User: I have a nanobody and its target, a VapC family toxin from a Cytophagales type II toxin-antitoxin system, possibly just one domain of it.

Target: MAAGYLSDTNTLIDYLSEKYPTQALEWLDGIYETEAAISVINQIEALGFNFENPEEEQKCLQFVDASVIYPLDDEVVSRTIQLRKQVKIKLPDAIVAATALVHDLQLISRNTADFNKISGLVVINPYELPQS

Starting nanobody: QVQLAESGGGLVQAGGSLRLSCAASGRTFSDGYSGWFRQAPGKERDFVAGIIGSDDTTYYADSVKGRFTITRDNYKNTLYLQMDSLKPEDTAVYYCKGSPGENWFLRRNDVWGQGTLVTVSS

How does the design sit?

Reply: The structures and outcomes here all come from computation, not experiment. Numbering is sequential along each chain rather than by an antibody scheme.

The nanobody lies against a mostly helical surface. Its Y33, F37, F47 and K97 surround target E55, while I52 and Y59 in CDR2 meet target Q58. In CDR3, W104, F105 and L106 cover target Y32, E33, Q58, K59, Q62 and F63, and R107 and R108 reach an acidic patch of target E18, D29 and E33.

User: The first round is N103W, in CDR3. N103 only grazes target Q62 and A66.

Reply: Predicted affinity falls. The tryptophan packs against both residues, and binder W104 gains a backbone hydrogen bond to Q62, so the contacts do not explain the loss.

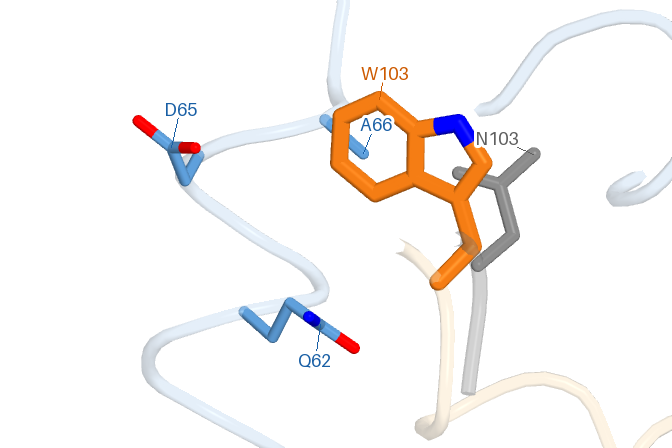
N103W beside target Q62, D65 and A66, with the old side chain gray, the new one orange and target residues blue. Here and below, any dashes link polar atoms that lie close in one sampled model; a bond that most other predictions lack is treated as absent in the text.

User: What about F105W? F105 packs against target K59, Q62 and F63, with a backbone hydrogen bond to Q62.

Reply: Predicted affinity is about unchanged, so the starting design remains the running best. The larger ring also reaches target Y32 and A66, but backbone hydrogen bonds to Q62 disappear, as does binder R107's to target Y15. The gains and losses may cancel.

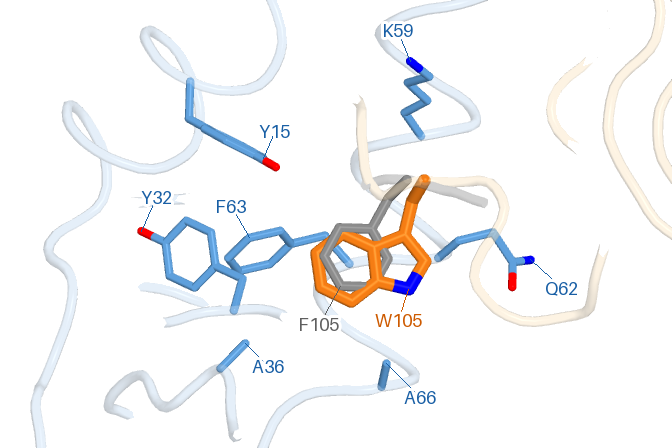
F105W among target Y32, K59, Q62, F63 and A66.

User: And W104H? W104 lies across target Q58, K59 and Q62.

Reply: It underperforms in silico. Histidine keeps only the Q62 contact, probably because its small, polar ring cannot cover the same stretch of helix.

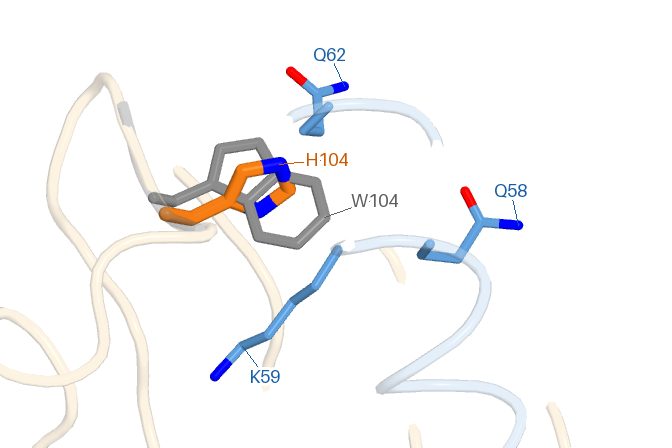
W104H beside target Q58, K59 and Q62.

User: Next is Y59N/L106M/R107M. Binder Y59 hydrogen-bonds to target Q58, and L106 rests on target Y32 and E33. R107 touches target Y15 and L25 and forms salt bridges with E18 and D29.

Reply: This is expected to be a much weaker binder, and no reliable pose emerges. Removing the positive charge facing the acidic patch is a plausible cause, but the substitutions cannot be judged separately.

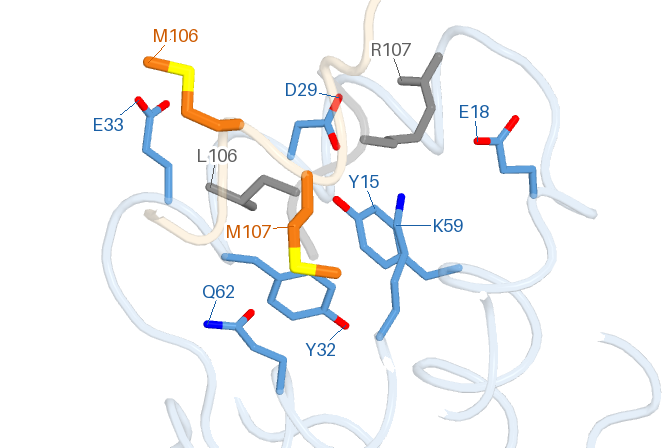
R107M and L106M, overlaid on the earlier pose, near target Y15, E18, D29, Y32 and E33.

User: How does I52H/K97H/F105S fare? I52 touches target Q58, K97 forms a salt bridge with target E55, and F105 is the ring against target F63.

Reply: Predicted affinity falls sharply, and the nanobody cannot be placed with confidence. Serine lacks the ring and histidine is mostly uncharged, so both packing and charge pairing may suffer.

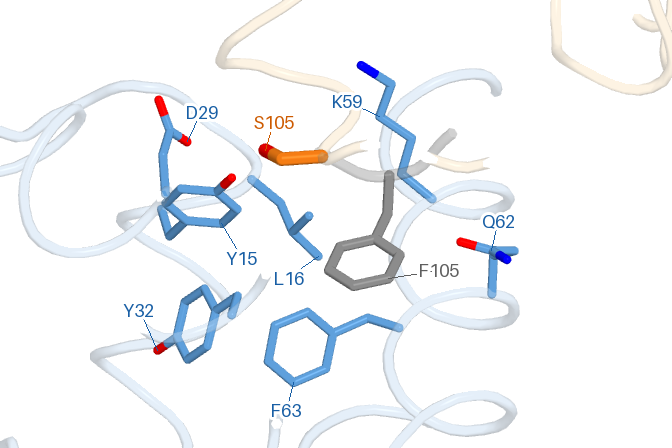
F105S, overlaid on the earlier pose, near target Y32, K59, Q62 and F63.

User: What of Y33S/I52D/D110A? Binder Y33 packs on target E55, and I52 on target Q58. D110 pairs with target K59 but also lies near the like-charged target E18.

Reply: The set is expected to reduce affinity greatly, leaving no dependable pose. It removes a ring and a salt bridge and adds a negative charge facing a largely acidic surface, any of which could contribute.

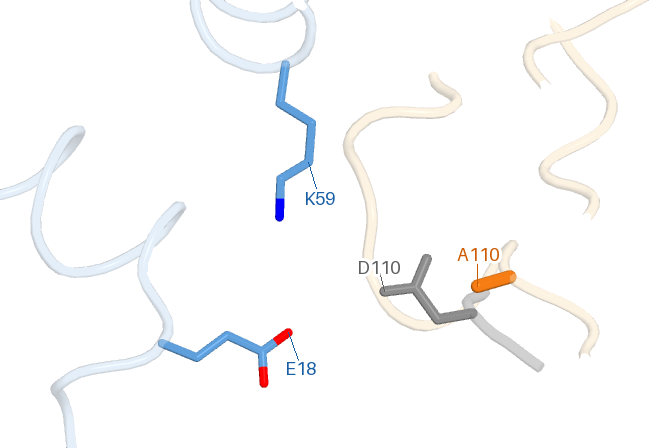
D110A near target E18 and K59.

User: Now R108Y, where the arginine forms salt bridges with target D29 and E33?

Reply: It is expected to be a weaker binder. Tyrosine still touches D29 but loses the salt bridges, and binder R107 loses its backbone bond to target Y15. The patch seems to need charge as well as bulk.

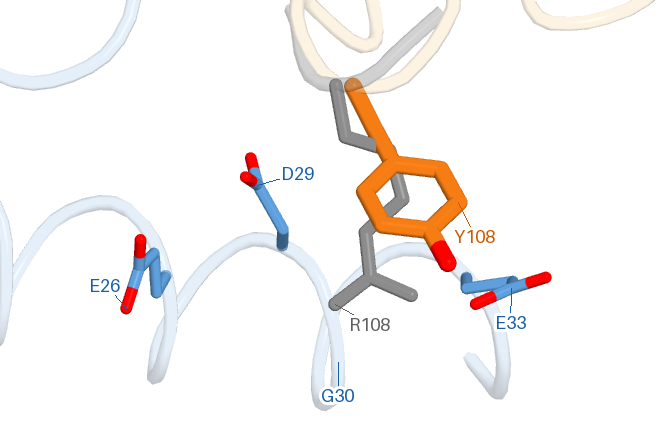
R108Y beside target E26, D29, G30 and E33.

User: Then comes E102G/N103S/F105Y. E102 and F105 make backbone hydrogen bonds to target Q62, which N103 just brushes.

Reply: The combination underperforms in silico. Y105 keeps the ring's packing and adds target A66, but those hydrogen bonds vanish and S103 makes no lasting contact. Glycine may loosen the loop, though its share is not isolated.

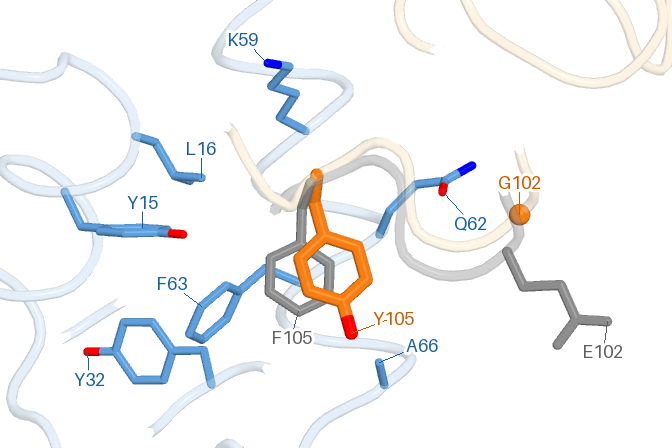
F105Y and E102G near target K59, Q62, F63 and A66.

User: What happens with D110T, at the aspartate between target K59 and E18?

Reply: Predicted affinity falls. Threonine makes no stable target contact, and binder R108 lets go of target D29. The K59 salt bridge, and perhaps its support of the loop, apparently outweighs any repulsion from E18.

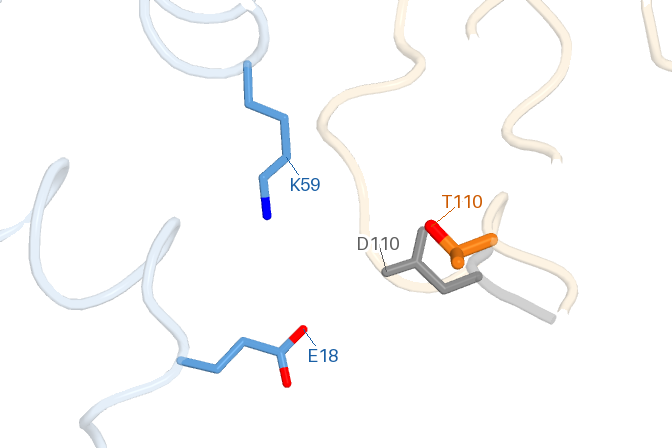
D110T near target E18 and K59.

User: And L106F, replacing the leucine on target Y32 and E33?

Reply: That is expected to reduce affinity. Phenylalanine touches the same residues, while neighboring binder R107 loses its backbone bond to target Y15. The ring may shift the loop without adding useful contact.

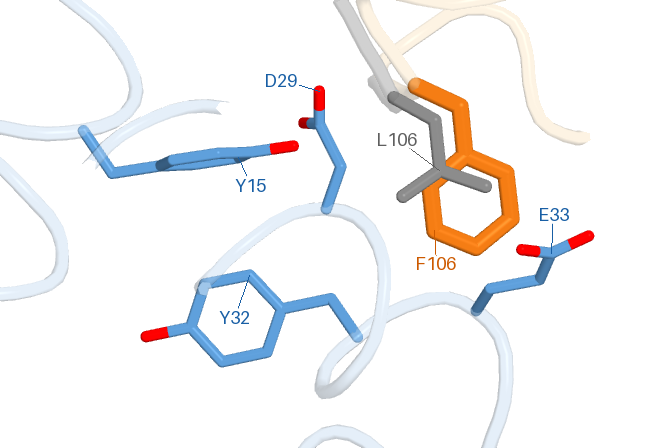
L106F beside target Y15, D29, Y32 and E33.

User: How about W104K, at the ring spanning target Q58, K59 and Q62?

Reply: It underperforms badly in silico, with no trustworthy pose. Lysine offers no flat packing surface and would put a positive charge near target K59. Together with the histidine result, this suggests a need for a sizable aromatic ring.

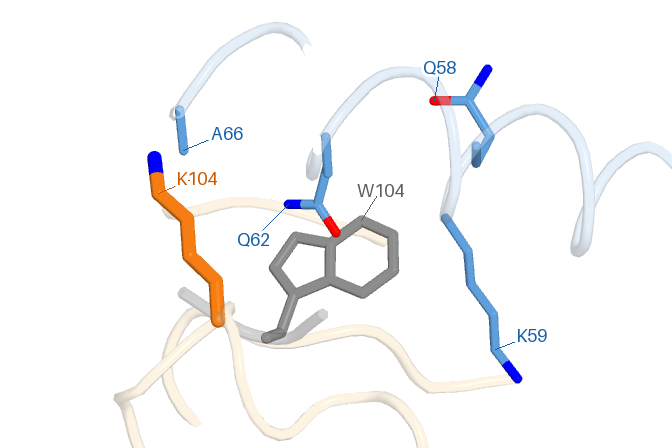
W104K near target Q58, K59, Q62 and A66.

User: Next is F105Y/L106A/D110A. These residues contact target F63, Y32 and K59, respectively, among others.

Reply: Predicted affinity falls steeply, and the pose becomes uncertain. Y105 held a pose in an earlier combination, so suspicion falls on the alanines, which remove packing and a salt bridge, but neither is tested alone.

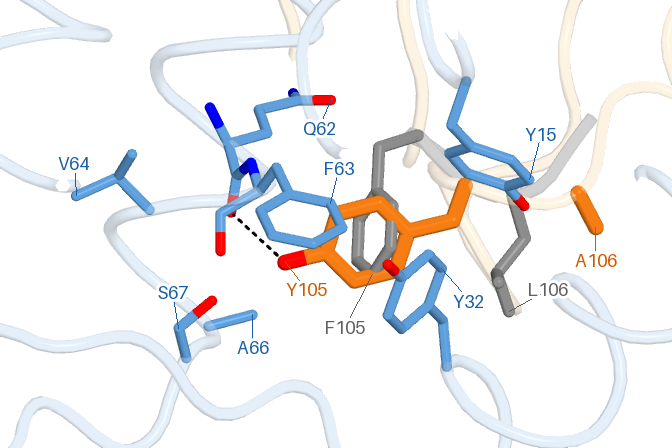
F105Y and L106A near target Y15, Y32, Q62, F63 and A66.

User: What about R107K? The arginine packs against target Y15, E18, L25 and D29, with salt bridges to both acids and a backbone bond to Y15.

Reply: It outperforms the starting design in silico and becomes the running best. Lysine keeps the E18 salt bridge and the Y15 bond. It gives up the D29 salt bridge, but both it and binder R108 gain backbone hydrogen bonds to D29. The slimmer cation may let the loop settle closer.

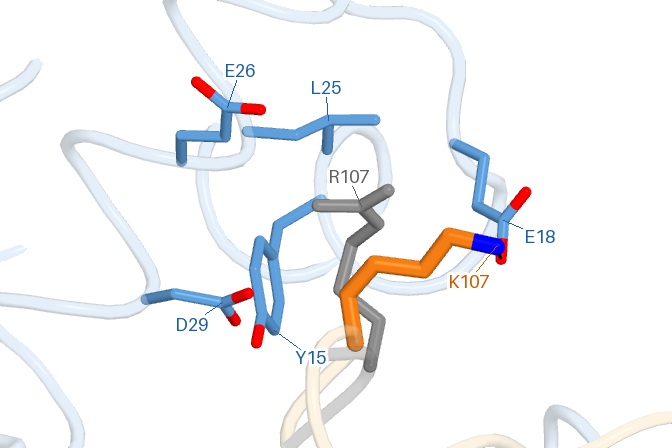
R107K among target Y15, E18, L25, E26 and D29.

User: On that background, what does Y59Q do? Binder Y59 packs on target P54 and Q58 and hydrogen-bonds to Q58.

Reply: Predicted affinity rises, so Y59Q/R107K is now the running best. Glutamine keeps the packing without the hydrogen bond, and binder R108 loses its salt bridge to target D29. However, binder Y33 now reaches target Q58, K97 packs on target E55, and W104 gains a backbone bond to target Q62. A smaller side chain may help these neighbors seat.

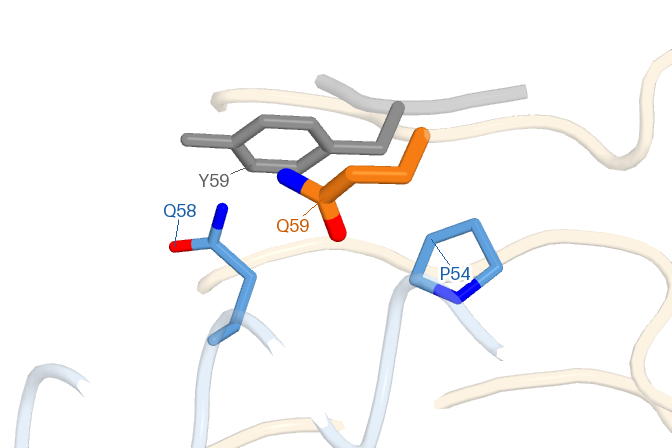
Y59Q beside target P54 and Q58.

User: And adding E102K/W104Y/K107R? E102 and W104 make backbone bonds to target Q62, and W104 covers target Q58 and K59. K107 contacts target Y15, L16, E18 and D29, close to the like-charged K59.

Reply: The set is expected to enhance affinity and becomes the running best. Y104 preserves the packing and adds a hydrogen bond to target Q58, while K102 keeps its backbone bond. R107 and R108 both regain salt bridges to target D29, and binder N103 hydrogen-bonds to target Q62. The added positive charge may suit this acidic target, but no substitution can be credited alone.

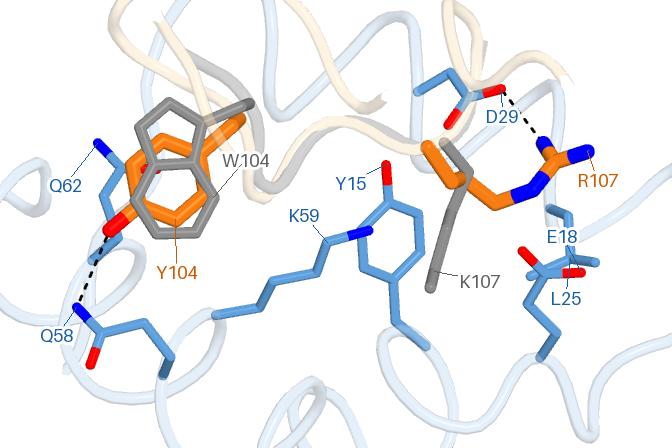
K107R and W104Y with target Y15, E18, D29, Q58, K59 and Q62.

User: Which design is best overall?

Reply: That last one, which is expected to be a far stronger binder than the start and has a confidently predicted interface. It carries Y59Q/E102K/W104Y, with position 107 back to arginine.

Final nanobody: QVQLAESGGGLVQAGGSLRLSCAASGRTFSDGYSGWFRQAPGKERDFVAGIIGSDDTTQYADSVKGRFTITRDNYKNTLYLQMDSLKPEDTAVYYCKGSPGKNYFLRRNDVWGQGTLVTVSS

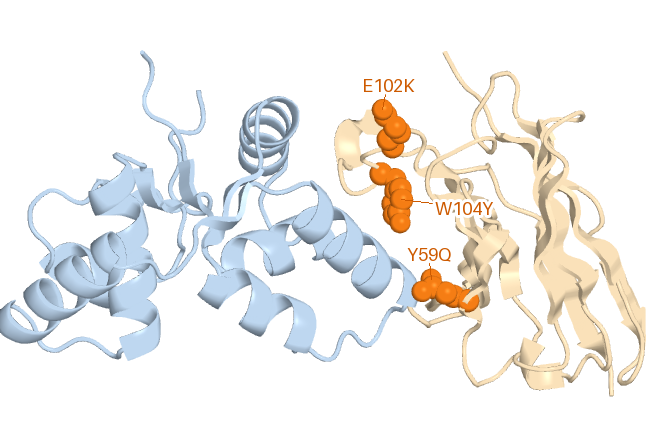
The final complex, with the target pale blue, the nanobody pale orange and side chains that differ from the start as orange spheres.

User: So what does this target want from a binder?

Reply: The predictions favor a CDR3 that combines ring packing with matched charges. Binder position 104 wants a sizable aromatic, tryptophan or tyrosine, across target Q58, K59 and Q62. Position 105 suits phenylalanine or tryptophan against target F63, and 106 prefers leucine to phenylalanine on target Y32 and E33.

The acidic patch of target E18, D29 and E33 favors lysine or arginine at binder 107 and arginine at 108, while binder D110 pairs with target K59. Outside CDR3, glutamine suits binder 59. The best design also retains binder Y33, F37, F47 and K97 around target E55, though none is tested alone.

The predictions argue against histidine or lysine at 104, added bulk at 103 or 106, and removing the charges at 108 or 110.